# Varying a nanobody against a TNase-like protein

The target is a TNase-like domain-containing protein from Sphingomonadales, and the sequence here may be just one domain of it. The binder is a 119-residue nanobody.

Target sequence: MSLLLSAAALAIAVCPPPPTRRETCVHDGDTVWIDREKIRLLEIDAPELDATDPDERRRAILARARLVALLDGEAVIIRRDGHDCFGRTLARIETAQGDVGQALLREGLAEAYRGERHPCG

Starting nanobody: EVQLVESGGGLVQAGGSLRLSCAASGFTDDLSIDYWYRQAPGKQRVVVASINSDGGITYSNSVKGRFTISRDNAKNTVYLQMNSLKPEDTAVYYCARMSLSGFVVYYHWGQGTQVTVSS

Predicted starting complex, target first:
């Protein structure tokens, strides 16, 4: 018996292309929309989907797919820590299996973000 | 036909060792990550270890130093060597593969093998 059903599990997939509105979807390996909030995962740097190197693009696709798998069907806790210059919420996201950003790092699908948050201004 | 088949599970006393195997067949992908998951009674399935096609390896903190994942590319088989087993390692162990073919991602799961560690 579930003790409480108020924490709904996410139904999440890869984001639709424009002009479809993004509500709850994974954009890439370090950026996700949840309830229309654009979230940038703290402390990680995923490969770029638009990289000129096709090997990097393929790694980016795999990282994005893994983030979908880590989130879909899971209840989450979002630990917000400010915003970046692009209006994304900076956050960690935790499921019952732990921090999803740390999972991507451990699995070799993202790298540690070594810089400071980009100052807005 | 794409298949992942686990073997090597069984009953072992605490402090003992087991070696799990995951034989893969029918895959044609270039990029993949192989995982060992486990699911203890009443718990969610969790990642124990991973190995990617480039040889990069990760472990969960609960098994680091006791378990070793490895891959034999010639046999297309992933292993999990489990040493210093504890009763809390009791679970069904699953191998899984996340793979990329072209730009399409595939997930495959084995059927699982039971590991029981008695005190």
């Amino acid at each position: 018996m579930s003790l409480l059903l108020s924490a709904a599990a996410l139904a999440i997939a890869v984001c639709p292309p424009p002009p479809t509105r993004r509500e709850t979807c994974v954009h890439d390996g370090d950026t996700v929309w949840i309830d229309r909030e654009k979230i940038r995962l703290l402390e990680i740097d995923a490969p770029e989907l638009d990289a000129t190197d096709p090997d990097e693009r393929r790694r980016a696709i795999l990282a994005r797919a893994r983030l979908v798998a880590l989130l879909d069907g899971e209840a989450v806790i979002i630990r917000r820590d400010g915003h970046d210059c692009f209006g994304r919420t900076l956050a960690r996201i935790e499921t019952a299996q732990g921090d999803v950003g740390q999972a991507l790092l451990r699995e070799g699908l993202a790298e540690a973000y070594r810089g400071e948050r980009h100052p807005c201004g | 036909e794409v298949q992942l088949v686990e073997s090597g599970g069984g009953l072992v006393q605490a402090g003992g060792s087991l070696r799990l195997s995951c034989a893969a067949s029918g895959f044609t992908d270039d990029l993949s990550i192989d995982y060992w998951y486990r699911q203890a009674p009443g718990k969610q399935r969790v990642v124990v270890a991973s190995i990617n096609s480039d040889g990069g390896i990760t472990y969960s903190n609960s098994v680091k130093g006791r378990f070793t994942i490895s891959r034999d590319n010639a046999k297309n088989t992933v292993y999990l060597q489990m040493n210093s087993l504890k009763p809390e390692d009791t679970a069904v162990y699953y191998c899984a593969r996340m793979s990329l073919s072209g730009f399409v991602v595939y997930y495959h799961w084995g059927q699982g093998t039971q590991v029981t560690v008695s005190s």

Numbering runs sequentially along each chain, without an antibody scheme. The site is largely helical, mixing the target's nonpolar I61, L62, A65 and A69 with the positively charged R57, R58, R59 and R66. It extends to target R106, E107 and loop residues including Q97 and L109. The starting nanobody meets it with all three binding loops (CDR1, CDR2 and CDR3) and part of its framework.

All structures and binding effects here are computed estimates, untested by experiment. Each mutant is built from and compared with the best design so far, called the reference.

1. Q: What's the predicted binding outcome of V104I? A: No meaningful shift. Neither valine nor the slightly larger isoleucine makes lasting contact with the target from this CDR3 position, which probably explains the indifference. Neighboring binder F103 loses its contact with target R58 at no evident cost. The starting design remains the reference.

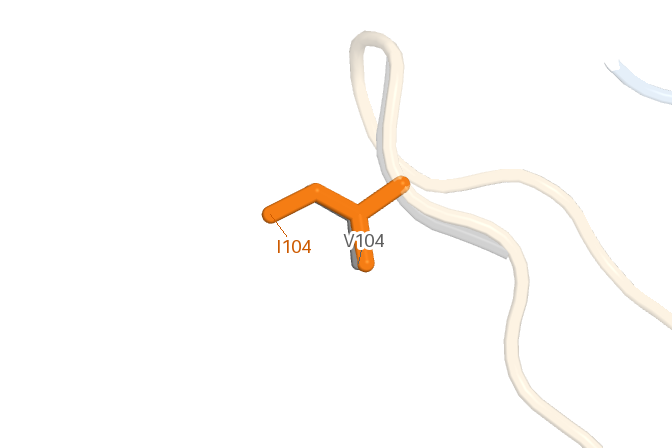
V104I, with the old side chain gray and the new one orange; target residues, blue in close-ups, are too distant to appear here. Dashes in these pictures mark polar contacts in a single prediction; the text counts only contacts that most of the models share.

2. Q: Would M98L/L100I disrupt binding to the target? A: No, it greatly enhances predicted binding. In CDR3, L98 rests against target L62 and R66, as methionine does. I100 keeps the contact with target R58 and adds I61 and L62, while binder F103 picks up target R57. Fuller coverage of the helix's nonpolar surface is a plausible reason, though neither substitution can be credited alone. Both enter the reference.

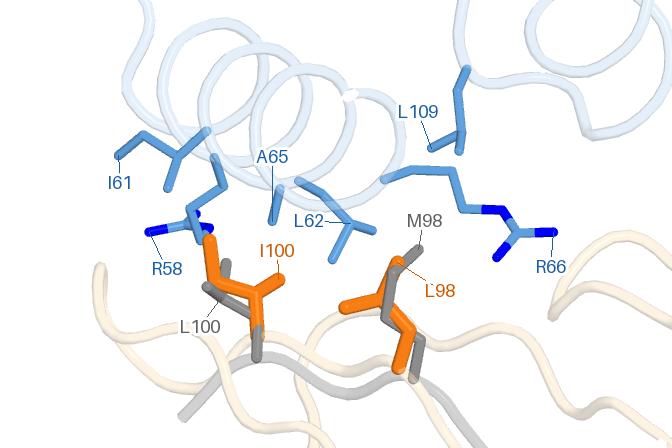
M98L/L100I with target R58, I61, L62 and R66.

3. Q: Could you help me understand how L98F/Y107Q affects recognition of the target? A: Modeled recognition suffers badly. The bulkier F98 keeps target R66 but trades L62 for A69, and Q107 gives up tyrosine's contact with target A69. The nanobody shifts, losing hydrogen bonds from its Q44 to target E74 and from its N52 to the backbone of target E107. Changes in one loop can evidently cost contacts elsewhere. The reference stays.

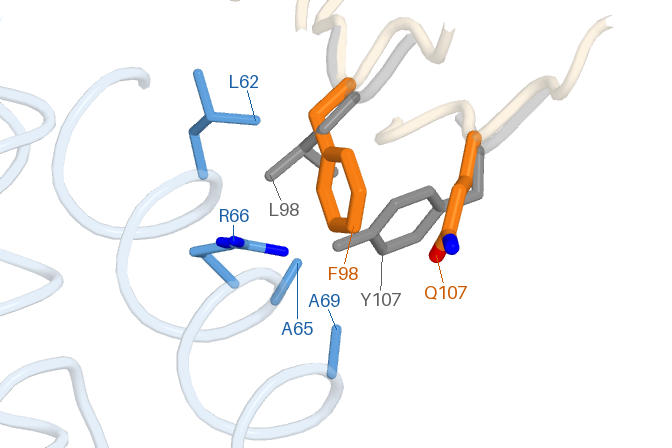
L98F/Y107Q with target L62, A65, R66 and A69.

4. Q: Does I33Y/S99W give better affinity than the reference has? A: Yes, better predicted affinity. In CDR1, the larger Y33 keeps isoleucine's contact with target L109 and also reaches L62. In CDR3, W99 only grazes target L62, as serine does. Binder D29 also gains a salt bridge to target R58. The tyrosine's reach across two leucines is a tempting explanation, but the substitutions arrive together, and both are carried forward.

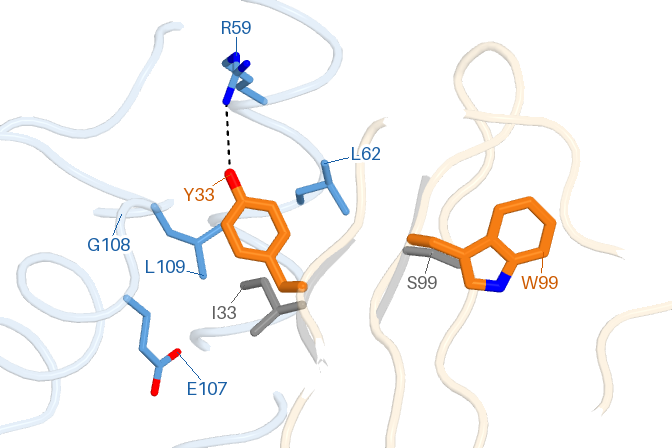
I33Y/S99W with target R59, L62 and L109.

5. Q: Hypothetically, would Y35R/N52H make binding worse or better? A: Much worse in the prediction, which finds no reliable placement for the nanobody. In the reference, CDR1's Y35 lies against target R66 and E107 and hydrogen-bonds to both, while CDR2's N52 bonds to the backbone of target E107. Arginine would bring positive charge near target R66, and histidine may not match asparagine's bonding geometry. Neither is kept.

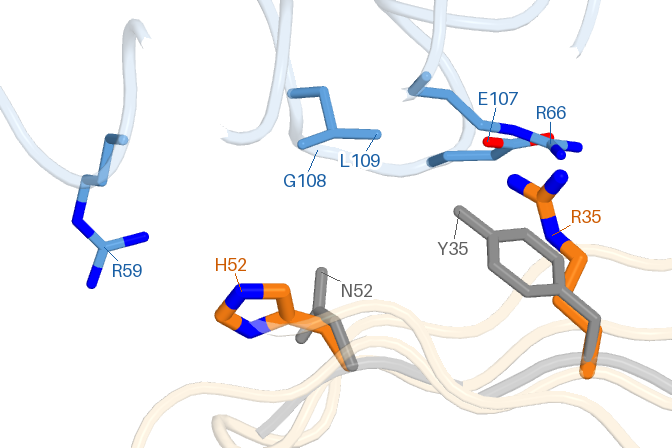
Y35R/N52H laid onto the earlier design's pose, with target R66, E107 and L109.

6. Q: Quick check on G56I: gain, loss, or wash? A: A predicted gain. Glycine at this CDR2 position has no consistent contact, whereas isoleucine brushes target R106, E107 and G108. It may cover a little more surface, but such light contacts do not fully explain the improvement. G56I joins the reference.

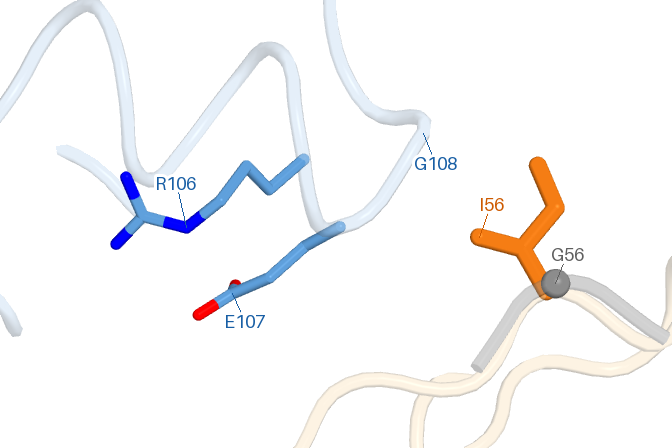
G56I with target R106, E107 and G108.

7. Q: What's the binding outcome of F103D? A: No meaningful shift is predicted. In CDR3, the phenylalanine ring lies across target P54, R57, R58 and I61. The smaller, negatively charged aspartate still touches target I61 and forms a salt bridge with R57. The charge pair seems to compensate for the lost packing, and the reference keeps F103.

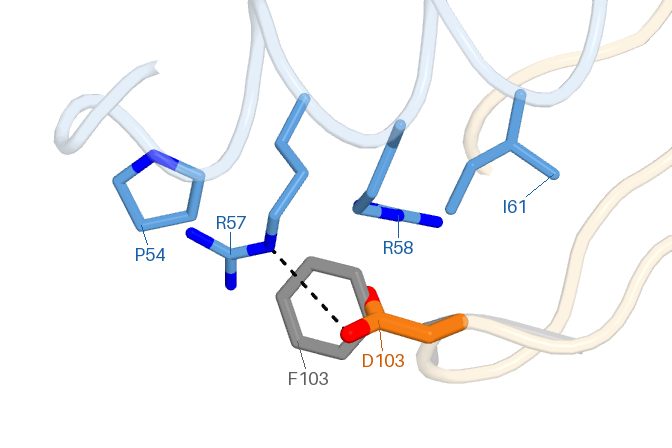
F103D with target P54, R57, R58 and I61.

8. Q: Would V105Y disrupt binding to the target? A: No, modeled binding looks undisturbed. Valine and tyrosine both sit against target I61 and A65 from this CDR3 position. There appears to be room for a ring, but the extra bulk finds no new partner. The reference retains V105.

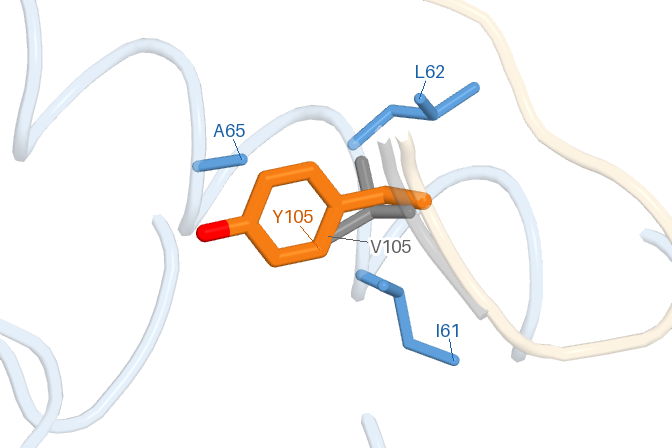
V105Y with target I61, L62 and A65.

9. Q: What does Y33V do to recognition of the target? A: Predicted recognition is essentially the same. Valine keeps target L109 but no longer reaches L62. Binder L31 also loses target L62, while binder D30 gains a salt bridge to target R58. Either that bridge offsets the losses, or tyrosine's extra reach matters less than mutant 4 suggests. Y33 stays in the reference.

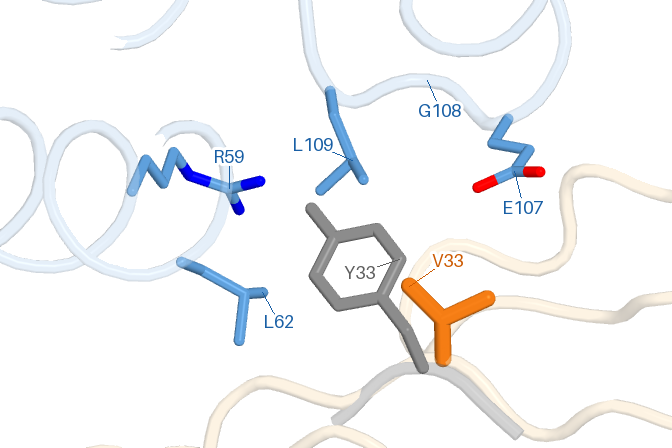
Y33V with target R59, L62 and L109.

10. Q: Does G102A/Y107R give better affinity than the reference has? A: No, far poorer predicted affinity, with no dependable model of the complex. In the reference's CDR3, G102 just skims target R58, while Y107 hydrogen-bonds to target R66 and leans on A69. An arginine there could repel target R66, and replacing glycine could restrict the loop's shape. The pair is dropped.

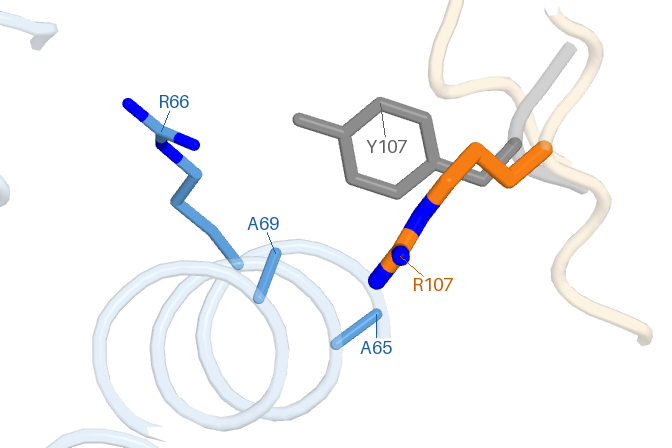
Y107R with target A65, R66 and A69.

11. Q: Would L31I/L98Y make this nanobody worse or better at binding? A: Far worse, as modeled. CDR1's L31 contacts target R59 and L62, but I31 merely grazes target R58. Y98 holds target L62 and loses R66. The nanobody changes position: its Y33 leaves target L109 for D55 and R58, and its Y35 loses both packing and a hydrogen bond with target R66. Either change in side-chain shape might drive this movement. The reference stands.

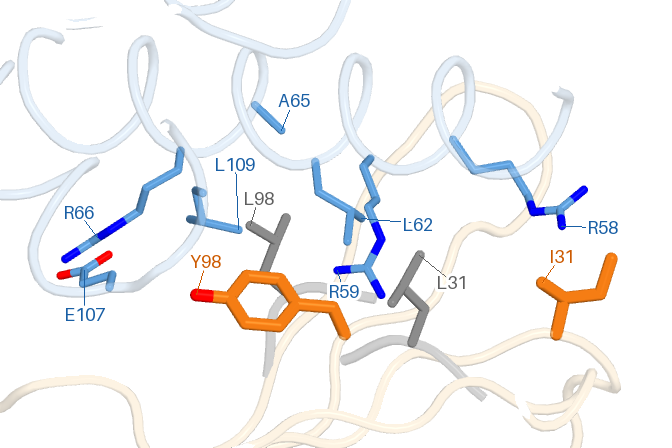
L31I/L98Y with target R58, R59, L62 and R66.

12. Q: Quick sanity check on S50R/D54Q: gain, loss, or wash? A: A large predicted loss, leaving the binding orientation uncertain. In the reference's CDR2, S50 lightly touches target E107 and D54 forms a salt bridge with target R59. Neutral glutamine cannot preserve that charge pair, and a long arginine may crowd the space that serine occupies. Neither is adopted.

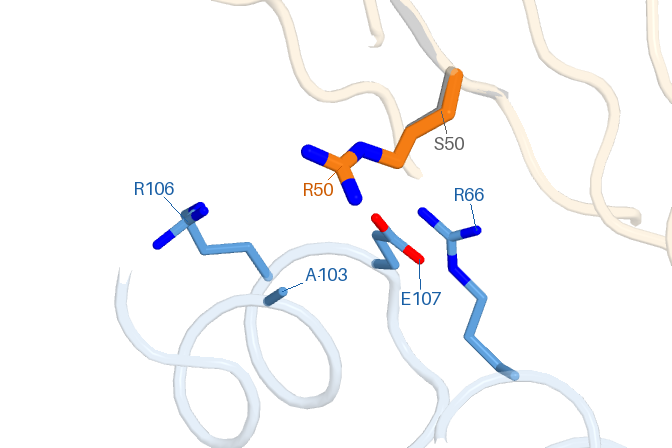
S50R laid onto the earlier design's pose, with target R66, R106 and E107.

13. Q: What's the outcome of Y33H/F103R for binding? A: A steep predicted reduction. H33 keeps target L109 but loses L62. R103 replaces phenylalanine's broad packing with a positive charge close to target R57. Repulsion is a reasonable suspect, since aspartate is tolerated at binder position 103 and Y33V sheds the same leucine contact harmlessly, though histidine may contribute. The reference is unchanged.

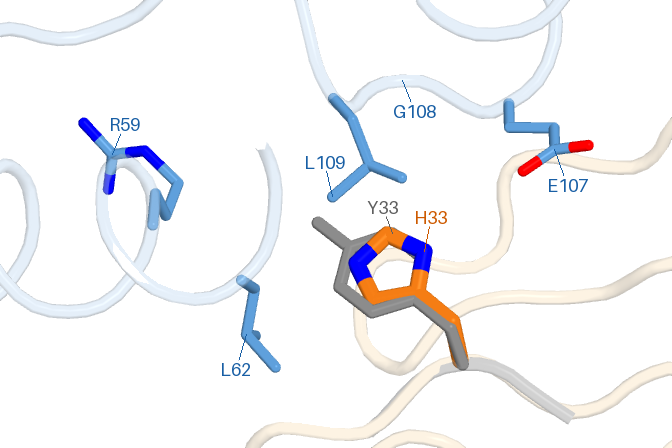
Y33H with target R59, L62 and L109.

14. Q: Would I56F/L98T disrupt binding? A: Yes, predicted binding is severely disrupted, and no trustworthy bound arrangement emerges. The reference's I56 only brushes the target, whereas its L98 nestles against target L62 and R66. A shorter, polar threonine probably fills that space poorly, but the added ring in CDR2 could also interfere. Both are left behind.

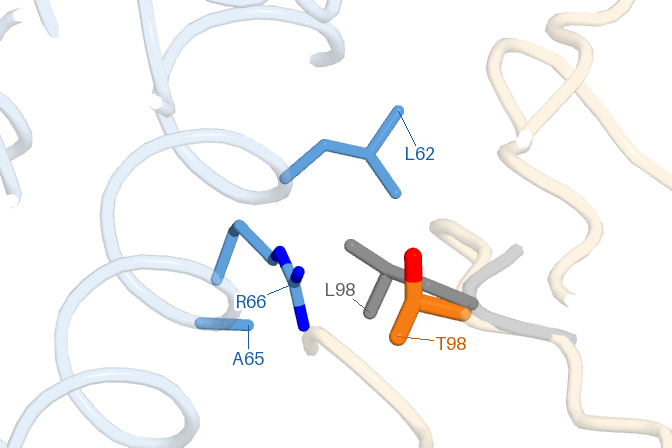
L98T laid onto the earlier design's pose, with target L62, A65 and R66.

15. Q: How does L31Y/L98V affect recognition of the target? A: Computed recognition suffers greatly, and the nanobody cannot be placed with confidence. Both original leucines touch target L62, with binder L31 also meeting target R59 and binder L98 meeting target R66. Enlarging one and shortening the other may spoil the fit around their shared partner. The reference keeps both leucines.

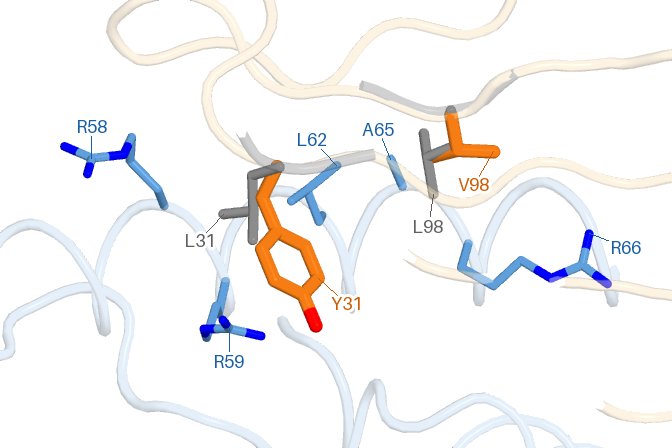
L31Y/L98V laid onto the earlier design's pose, with target R59, L62 and R66.

16. Q: Does T58K/F103L improve on the reference's affinity? A: No, expected affinity is much poorer, with no convincing binding geometry. The binder's T58, in CDR2, lies against target R106 and E107, so lysine would meet a like charge as well as an opposite one. Leucine may cover less of target P54, R57, R58 and I61 than phenylalanine does, without aspartate's compensating salt bridge. Neither is carried forward.

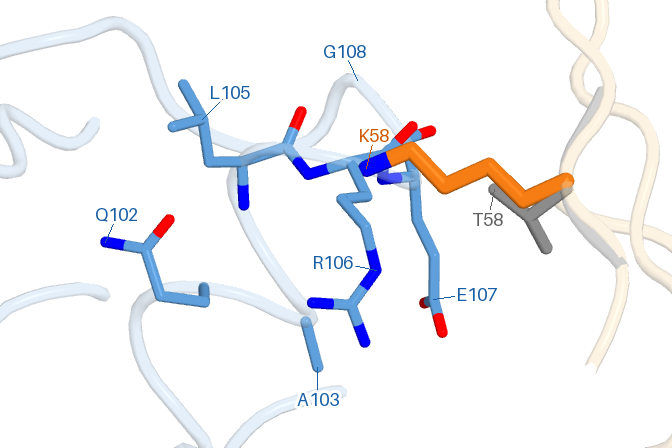
T58K laid onto the earlier design's pose, with target R106, E107 and G108.

17. Q: Hypothetically, would L98W make binding worse or better? A: Far worse, by prediction. Leucine fits against target L62 and R66, while the tryptophan mutant has no well-defined position on the target. Here the effect belongs to one substitution, and the likely cause is a double ring too large for the space. The reference keeps L98.

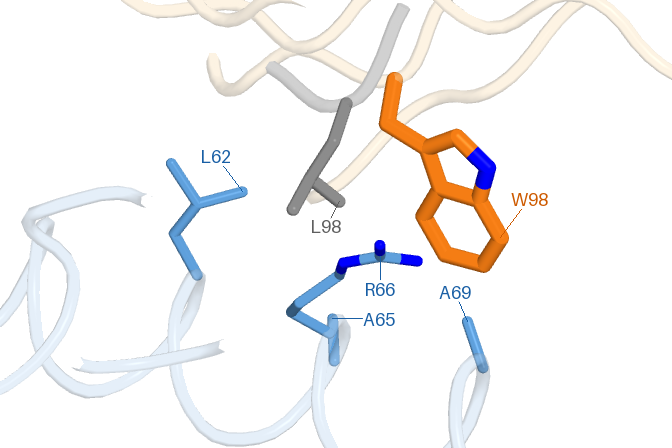
L98W with target L62, A65, R66 and A69.

The best design overall is mutant 6, which carries I33Y/G56I/M98L/S99W/L100I. It is predicted to bind far better than the start, and its interface is modeled with confidence.

Final sequence: EVQLVESGGGLVQAGGSLRLSCAASGFTDDLSYDYWYRQAPGKQRVVVASINSDGIITYSNSVKGRFTISRDNAKNTVYLQMNSLKPEDTAVYYCARLWISGFVVYYHWGQGTQVTVSS

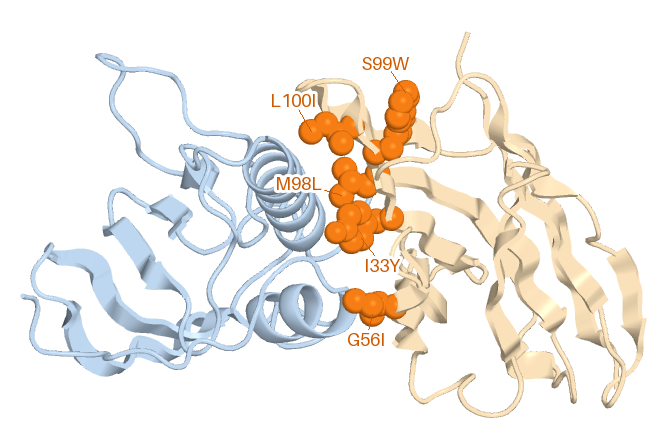
The whole final complex, with the target pale blue, the binder pale orange and side chains that differ from the start as orange spheres.

What does this target want from a binder? The predictions favor well-fitted nonpolar side chains around target I61 and L62, supplied by binder L31, L98, I100 and V105. Leucine is the preferred residue at binder position 98. Tryptophan is damaging alone, and phenylalanine, tyrosine, threonine and valine each appear in much poorer double mutants. Isoleucine is favored over glycine at binder position 56, despite its light contact.

Around that patch, the favored designs keep polar partners for the target's charged residues. Binder Y35, Y37 and Y107 hydrogen-bond to target R66, binder Y35 and N52 to target E107, and binder Q44 to target E74. Binder D54 pairs with target R59, and the small, neutral binder T58 rests on target R106 and E107. There is latitude elsewhere in the binder: tyrosine or valine at 33 and 105, valine or isoleucine at 104, and phenylalanine or aspartate at 103.

The predictions argue against reshaping binder position 98 and against adding positive charge opposite this arginine-rich site. Every mutant that introduces arginine or lysine fares far worse, although each carries a second substitution that may share the blame.